Side-chain substitutions in a minibinder against PurS

A protein surface that mixes hydrophobic and polar groups poses a chemical problem: a binder must cover the oily parts without cutting the polar ones off from water or another partner. The target here, phosphoribosylformylglycinamidine synthase subunit PurS from Bacteroidota, presented such a surface, formed mostly by a helix and nearby loops. The binder was a helical protein of 93 residues.

Target sequence: MTFRASIDIMPLPALLDPQGKAVSSNMHNIGLASISNVRIGKHITLEVEAADQASAEAQVKEACEKLLANQIMEAFTFTMEAVETVA

Starting binder sequence: SRRERELLFMAISAAEEAIEDIEDPKELVDKLVDLYEFFVREIIRRGFDLKELLDKLDQVFDFYAESYLGFNGWDEALREFYRRQREIYRRAQ

Predicted complex (target, then binder):
Amino acid sequence: MTFRASIDIMPLPALLDPQGKAVSSNMHNIGLASISNVRIGKHITLEVEAADQASAEAQVKEACEKLLANQIMEAFTFTMEAVETVA
Amino acid sequence: SRRERELLFMAISAAEEAIEDIEDPKELVDKLVDLYEFFVREIIRRGFDLKELLDKLDQVFDFYAESYLGFNGWDEALREFYRRQREIYRRAQ
């Protein structure tokens, strides 16, 4: 079966987000000085072949831990759904 | 361990301060490289597992280099940081 994961990766809340800082610091340059505390992450989608959803989730978790997220600096969350095939 | 986590938090705090204080990309690269080398020496001095903790230190500094130097499009500065980081990493092995 094919499963699709939607993954959100964000810098840990307590840590400086340098991308968000750069964007936040530039808001006044476009006339939006009331916007602050911009935080920027990654949204990743992928597909995995697995026998069931539990196996698919375990594989996605391992991919996040080993490659997709920097576990020292970032946190990840994901959702999973089965992909319908053409009947 | 707790002692290893404390060292990594010190490195995080120092890198965050550098990014907040230094706007010039060449000056920032010099500072980040100096910090990286300092913490590599601290790993060795404290007798931590060099390979394991050095890989974690790389994750800290790579995050800041990519998310700030890379994001701002300062590609030459980013390449210079990685070149100097790799040399320090190699010499520590």
């Amino acid at each position: 079966m094919t499963f699709r994961a939607s993954i959100d990766i964000m810098p840990l809340p307590a840590l400086l987000d340098p991308q968000g800082k750069a964007v936040s610091s530039n808001m006044h340059n476009i006339g939006l000085a009331s916007i602050s505390n911009v935080r920027i992450g990654k949204h990743i989608t992928l597909e995995v072949e697995a026998a069931d959803q539990a196996s698919a989730e375990a594989q996605v978790k391992e991919a996040c831990e080993k490659l997709l997220a920097n576990q020292i600096m970032e946190a990840f969350t994901f959702t999973m759904e089965a992909v319908e095939t053409v009947a | 361990s707790r002692r290893e986590r404390e060292l990594l938090f010190m490195a995080i705090s120092a890198a965050e301060e550098a990014i907040e204080d230094i706007e010039d990309p060449k000056e920032l690269v010099d500072k980040l490289v100096d910090l990286y080398e300092f913490f590599v020496r601290e790993i060795i001095r404290r007798g931590f597992d060099l390979k394991e903790l050095l890989d974690k230190l790389d994750q800290v500094f790579d995050f800041y280099a990519e998310s700030y130097l890379g994001f701002n499009g300062w590609d030459e500065a980013l390449r210079e940081f990685y070149r100097r980081q790799r040399e320090i990493y190699r010499r520590a092995q």

All structures and outcomes below came from a computational model, and none was measured. Each round made one substitution in the parent, meaning the best design up to that point.

Round 1. F71N replaced Phe71, on the binder's third helix, whose ring lay against target Gln19, Ala22 and Val23. The variant was predicted to be a weaker binder than the parent and was set aside. It could not be placed on the target with confidence, so the contacts of Asn71 were unknown. A short polar side chain may have been unable to span this stretch of the target helix.

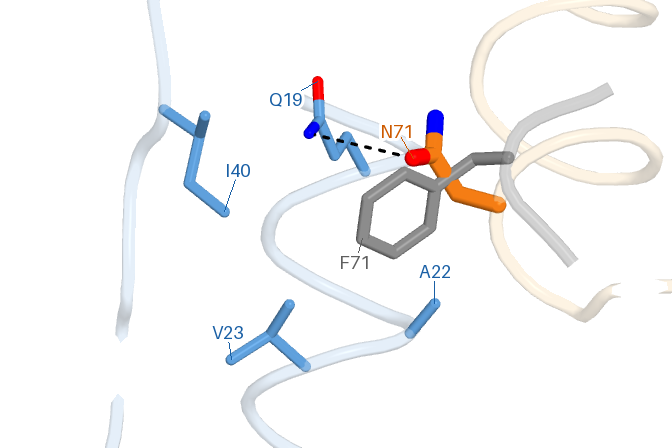
F71N is shown with the old side chain in gray, the new one in orange, and target Gln19, Ala22, Val23 and Ile40 in blue. Dashes in these pictures mark polar contacts in a single prediction; the description keeps to bonds found in a majority of the models.

Round 2. S67G removed the side chain of binder Ser67, which rested on target Pro18 and Gln19. The predicted interface was far better than the parent's, and the substitution was carried forward. Gly67 only grazed those two residues, but binder Tyr68 now reached target Lys21 and Ala22, and binder Glu20 met target Leu16. Glycine usually costs a helix some stability, yet here the space it freed probably let neighboring residues settle closer to the target.

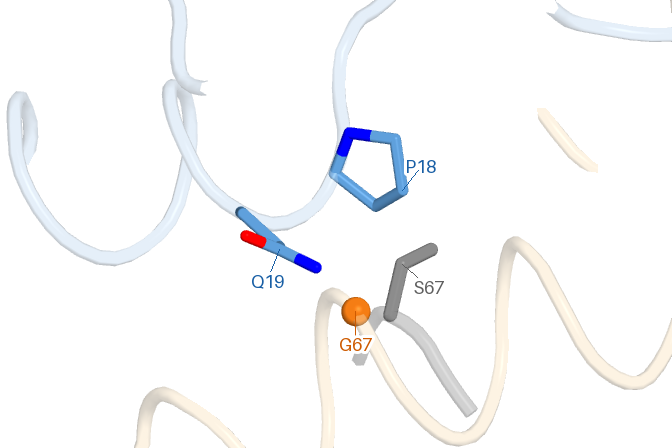
S67G is shown beside target Pro18 and Gln19.

Round 3. F71E put an acidic side chain in place of binder Phe71, which in this parent touched target Gln19, Val23 and Ile40. The computed effect on binding was favorable, and the variant became the parent. Glu71 formed a hydrogen bond with target Gln19 and lay along Gln19, Ala22 and Val23. Glutamate, one methylene longer than asparagine, apparently had the reach to cover the small nonpolar residues while pairing its tip with a polar one.

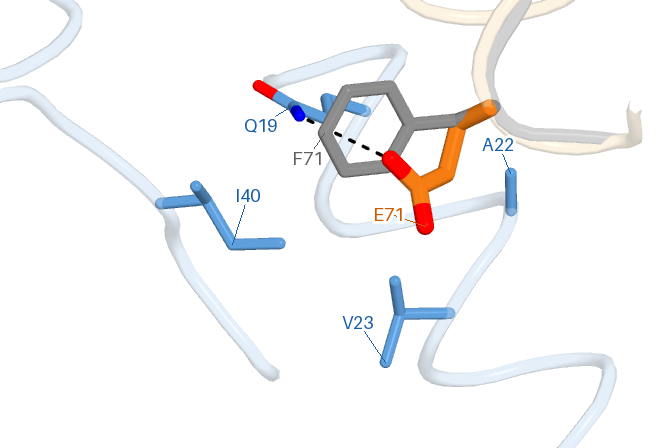
F71E is shown with target Gln19, Ala22, Val23 and Ile40.

Round 4. Y64R exchanged Tyr64, a third-helix binder residue in contact with target Pro18 and Met73, for arginine. The variant was predicted to bind far more weakly than the parent and was dropped. No reliable bound arrangement emerged. One plausible explanation was that proline and methionine could offer a charged guanidinium group little in return for the water it would lose.

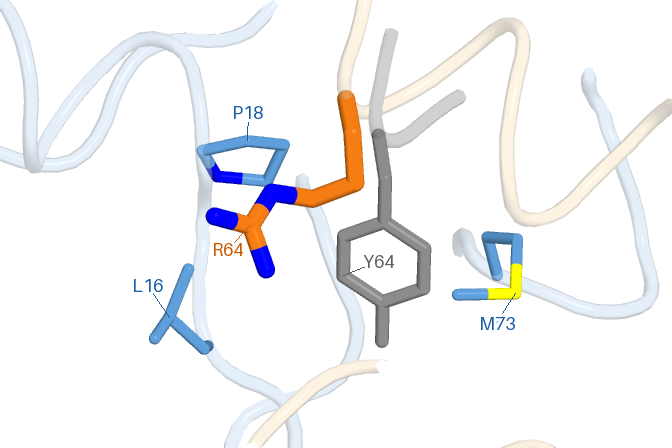
The Y64R variant is laid onto the parent's pose, near target Leu16, Pro18 and Met73.

Round 5. F63V altered binder Phe63, also on the third helix, whose ring sat among target Pro11, Pro18 and Met73. The modelled interface was far worse, so the parent stood. Val63 still touched Pro18 and Met73 but fell short of Pro11, and binder Gln59 no longer packed against target Asn70. Although hydrophobic, valine was probably too small to fill the space, and its branched shape is also less suited to a helix.

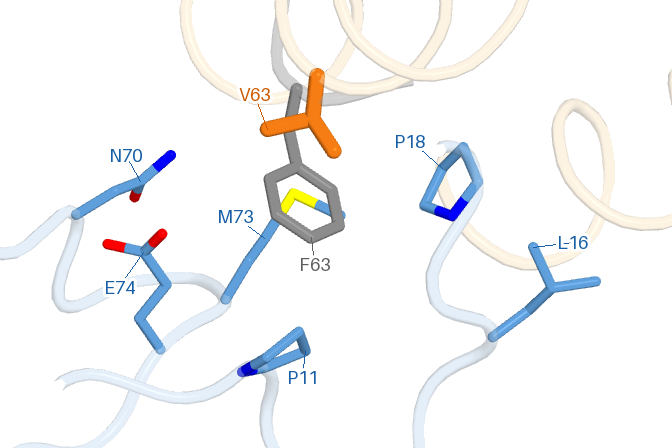
F63V is shown amid target residues including Pro11, Pro18, Asn70 and Met73.

Round 6. F63N placed a small amide where the binder's Phe63 ring met target Pro11, Pro18 and Met73. The predicted effect on binding was strongly detrimental, and phenylalanine stayed. Asn63 kept only the contact with Met73. Losing both prolines suggested that asparagine lacked the size and nonpolar surface that let an aromatic ring lie snugly against proline rings.

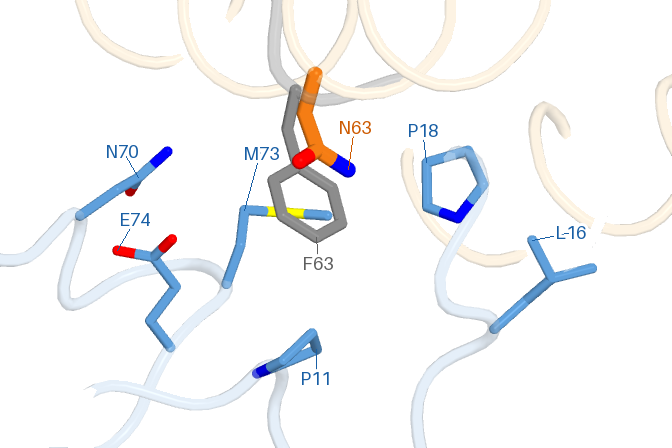
F63N is shown with nearby target residues, among them Pro11, Pro18 and Met73.

Round 7. E16K reversed the charge of Glu16, on the binder's first helix, which leaned on target Leu16 and hydrogen bonded to its backbone. The variant was expected to bind about as well as the parent and was not adopted. Lys16 lost the hydrogen bond but stayed against the leucine, which gained a contact with binder Tyr64 and lost one with binder Glu20. The hydrogen bond may have been worth little, as is common where water competes for the same groups.

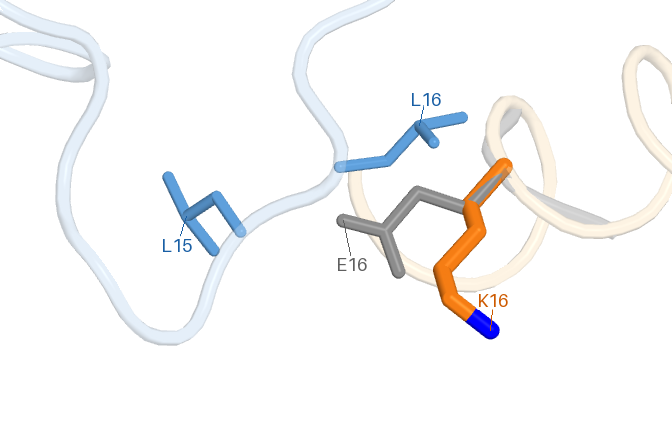
E16K is shown next to target Leu15 and Leu16.

Round 8. F63M swapped the binder's Phe63 ring, which touched target Pro11, Pro18 and Met73, for a flexible hydrophobic chain. The computed interface was far poorer than the parent's, and the variant was discarded. Met63 reached all the same residues. Elsewhere, binder Val60 gained target Ile72, while binder Ile12 and Gln59 lost their packing against target Met73 and Asn70, respectively. Having the same neighbors did not ensure the same fit, and the ring's flat, rigid shape likely mattered.

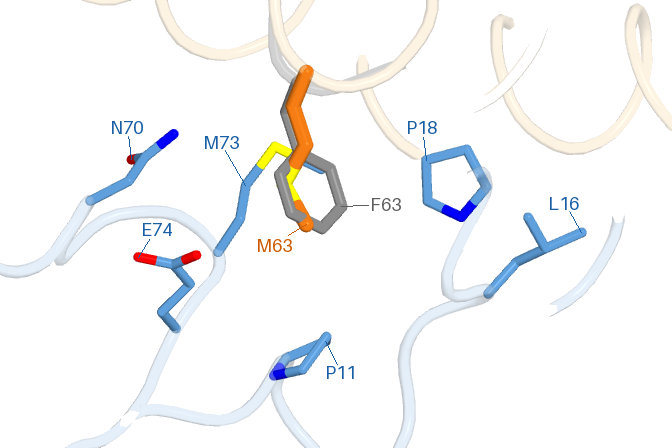
F63M is shown among target residues including Pro11, Pro18, Asn70 and Met73.

Round 9. Y64M introduced methionine at binder Tyr64, which lay on target Pro18 and Met73. The predicted effect on binding was favorable, and Y64M joined S67G+F71E in the parent. Met64 touched only Pro18. Binder Ile19 came into contact with target Leu16 as binder Glu20 left it, and binder Gln59 stopped packing against target Asn70. These shifts did not clearly explain the gain, though a slimmer side chain may have eased the fit without bringing in a charge as arginine had.

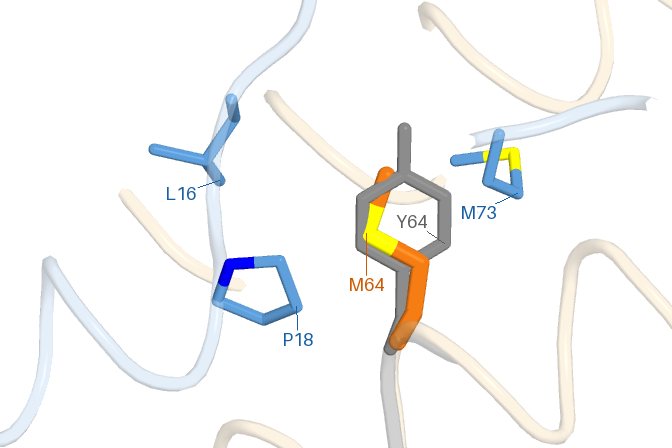
Y64M is shown with target Leu16, Pro18 and Met73.

Round 10. G67F added an aromatic ring at binder Gly67, which made only glancing contact with target Pro18 and Gln19. The variant was predicted to be a far weaker binder, and glycine was retained. Phe67 did pack against both residues, but more contact brought no benefit. Together with the serine result, this suggested that a side chain here obstructed the close approach of the binder and target helices.

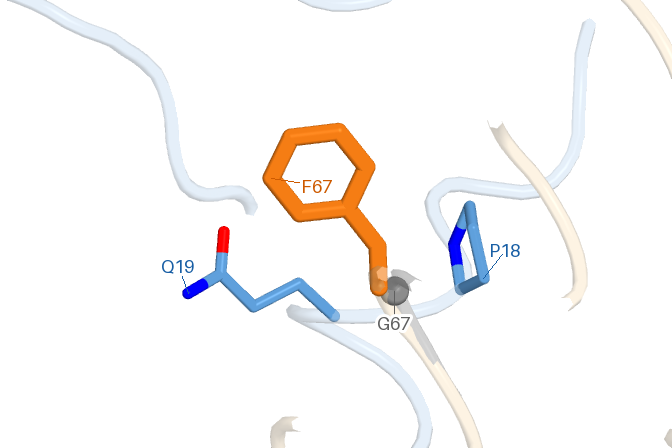
G67F is shown facing target Pro18 and Gln19.

Round 11. F63K substituted lysine for binder Phe63, which in this parent contacted target Pro11, Pro18, Met73 and Glu74. The modelled interface was much worse, leaving the parent unchanged. Lys63 formed a salt bridge with Glu74 and still touched Met73, but gave up both prolines. Target Met73 also traded binder Ile12 for binder Met64. The new ion pair apparently could not repay the lost aromatic packing.

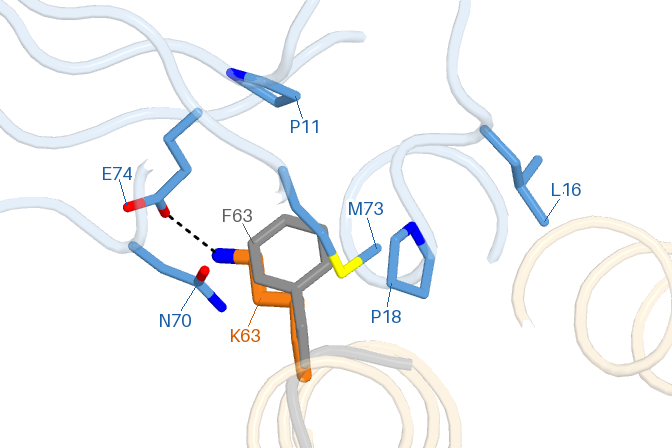
F63K is shown with target residues including Pro11, Pro18, Met73 and Glu74.

Round 12. E71Q removed the charge from binder Glu71, which hydrogen bonded to target Gln19 and lay across Gln19, Ala22 and Val23. The computed effect on binding was roughly neutral, and the parent kept glutamate. Gln71 reproduced both the hydrogen bond and the packing. Because the two side chains are nearly identical in shape, the comparison implied that length and a polar tip mattered more than charge.

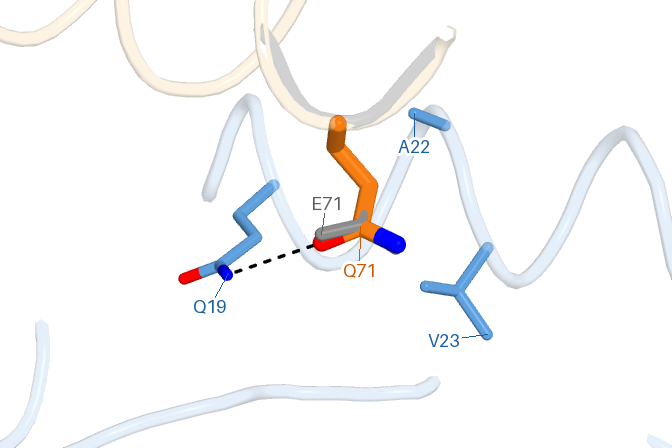
E71Q is shown alongside target Gln19, Ala22 and Val23.

Round 13. E71H put an imidazole ring in place of binder Glu71, the residue bonded to target Gln19 and resting also on Ala22 and Val23. The variant was predicted to bind more weakly than the parent and was not kept. His71 preserved the hydrogen bond and packing with Gln19 but lost Ala22 and Val23. Binder Asn72 picked up target Ala22, and binder Glu20 regained target Leu16. The hydrogen bond alone thus seemed insufficient without a side chain that also lay along the helix.

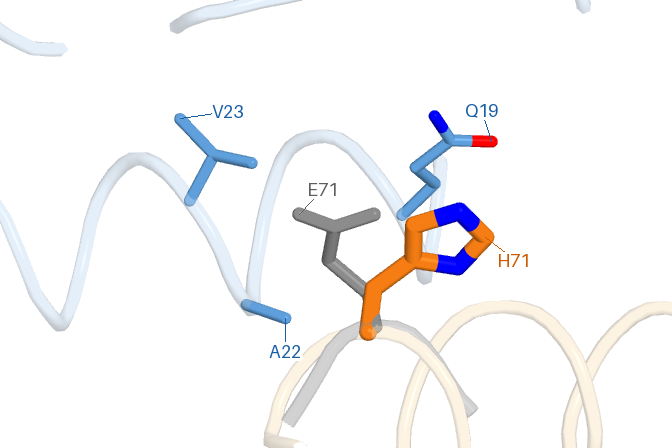
E71H is shown near target Gln19, Ala22 and Val23.

Round 14. F63M was tried in the parent that now carried Met64, where binder Phe63 touched target Pro11, Pro18, Met73 and Glu74. The predicted interface was worse than the parent's, and the substitution was rejected. Met63 retained all of these partners, while target Met73 lost binder Ile12 and gained binder Met64. As in round 8, a flexible chain probably matched the ring's reach without matching its broad face.

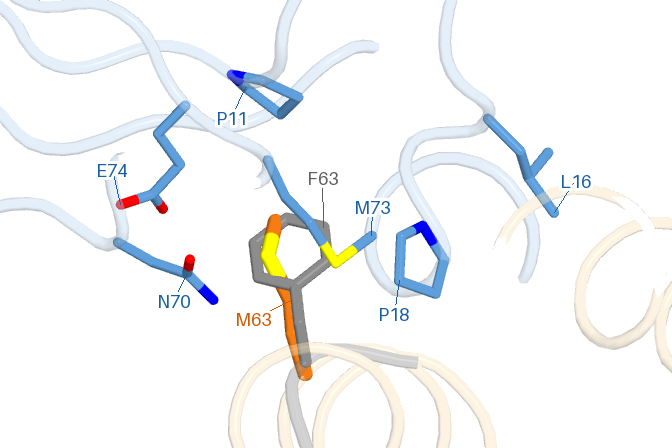
F63M is shown beside target residues including Pro11, Pro18, Met73 and Glu74.

Round 15. K56M replaced Lys56, on the binder's third helix, which rested against target Ile72. The expected effect on binding was about neutral, so lysine remained. Met56 made the same contact. The isoleucine presumably needed only a stretch of nonpolar chain, which the methylene groups of lysine already supplied.

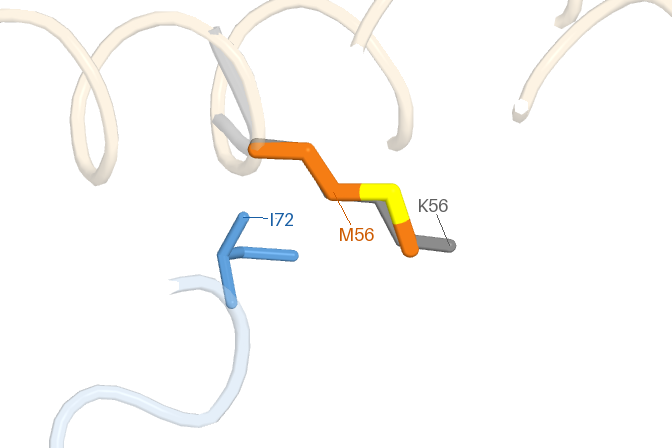
K56M is shown next to target Ile72.

Round 16. I12R introduced arginine at Ile12, a first-helix binder residue that touched target Met73. The variant was modelled as a weaker binder than the parent and was set aside. Arg12 kept Met73 and extended to target Leu15, while binder Gln59 and Met64 gained packing against target Asn70 and Met73, respectively. The added contacts did not account for the decline, which may have reflected the cost of holding a charge between hydrophobic side chains.

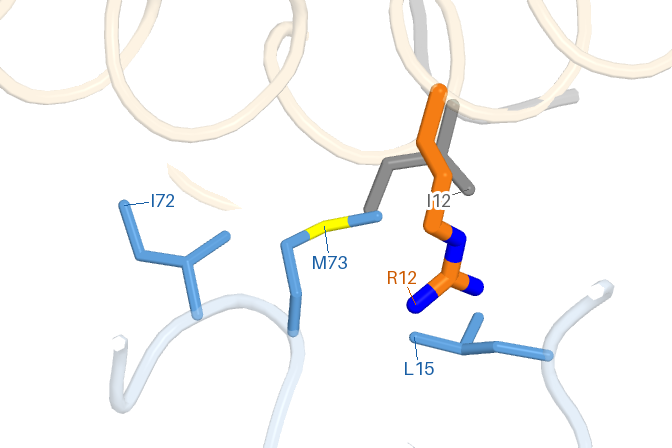
I12R is shown with target Leu15, Ile72 and Met73.

Round 17. F63S put serine where binder Phe63 met target Pro11, Pro18, Met73 and Glu74. The computed interface fell far below the parent's, and the variant was dropped. Ser63 touched Met73 alone, and that target residue again exchanged binder Ile12 for binder Met64. Like asparagine, the small polar side chain probably left the surface between the prolines poorly covered.

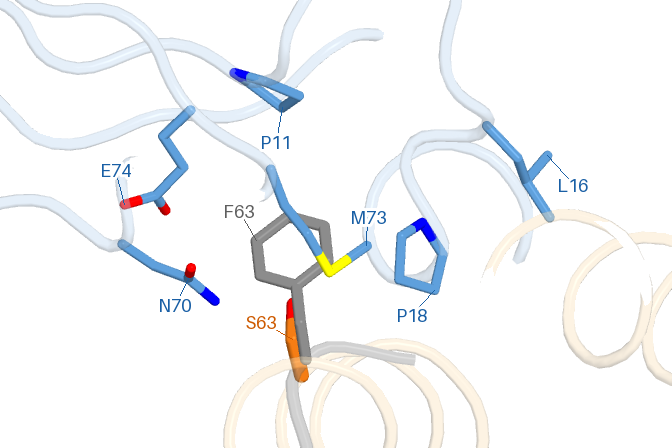
F63S is shown amid target residues including Pro11, Pro18, Met73 and Glu74.

Round 18. V33A shortened Val33, on the binder's second helix, which had no consistent contact with the target. The predicted effect on binding was essentially neutral, and the parent was retained. Ala33 likewise found no lasting partner on the target. A modest change away from the binding face presumably left the two contacting helices undisturbed.

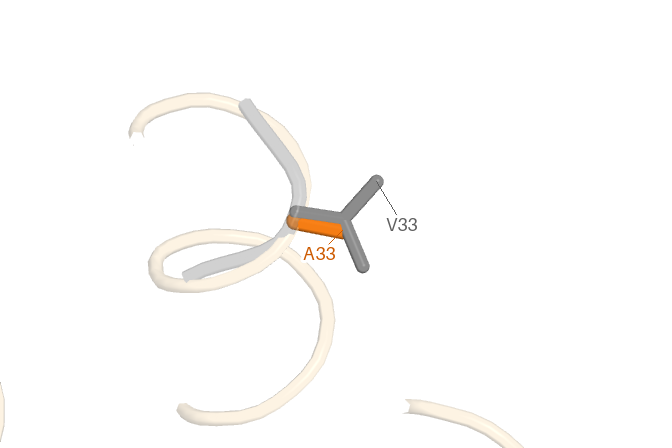
V33A is shown, with no target residue close enough to be drawn.

Round 19. E20I substituted isoleucine for Glu20, on the binder's first helix, which formed a salt bridge with target Lys21. The variant was predicted to be about as effective a binder as the parent and was not carried forward. Ile20 merely brushed the lysine. The salt bridge therefore seemed to contribute little, perhaps because water could satisfy both charges nearly as well.

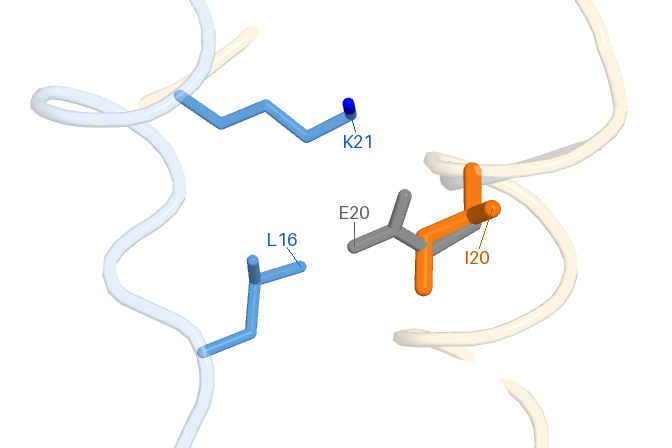
E20I is shown near target Leu16 and Lys21.

The best design overall was the one from round 9, Y64M+S67G+F71E. It was predicted to bind far better than the starting design, and its interface was modelled with confidence.

Final binder sequence: SRRERELLFMAISAAEEAIEDIEDPKELVDKLVDLYEFFVREIIRRGFDLKELLDKLDQVFDFMAEGYLGENGWDEALREFYRRQREIYRRAQ

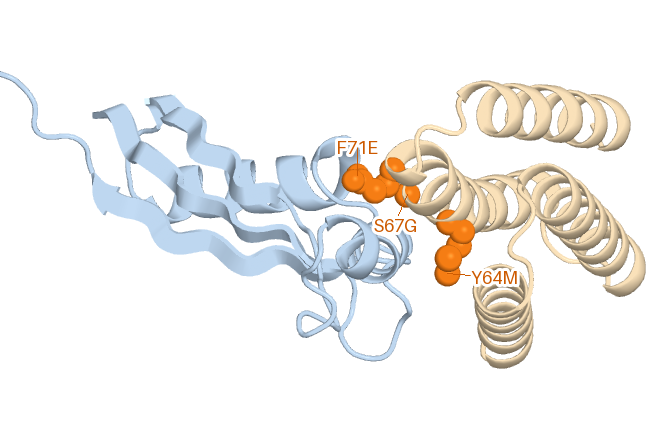
The whole final complex is shown with the target in pale blue, the binder in pale orange, and the side chains that differ from the start as orange spheres.

The predictions favored a binder whose third helix covered the target's prolines and Met73 with well-fitted hydrophobic side chains. Binder position 63 called for phenylalanine, since smaller, polar, charged and flexible replacements all fared worse. Position 64 did best with methionine, and position 67 with glycine, which apparently made room for binder Tyr68 to lie across target Pro18, Lys21 and Ala22. Position 71 was best served by glutamate or glutamine, each able to hydrogen bond to target Gln19 while covering Ala22 and Val23.

Around that center, binder Ile12 and Val60 met target Met73, and binder Ile19 met target Leu16. Binder Gln59 and Asn72 made hydrogen bonds with target Asn70 and Asn26, respectively, the former involving backbone. Of these supporting positions only 12 was varied, and it preferred isoleucine to arginine. Binder positions 16, 20, 33 and 56 each tolerated the one alternative tried. What the predictions argued against was positive charge at binder positions 12, 63 and 64, bulk at 67, asparagine or histidine at 71, and giving up the aromatic ring at 63.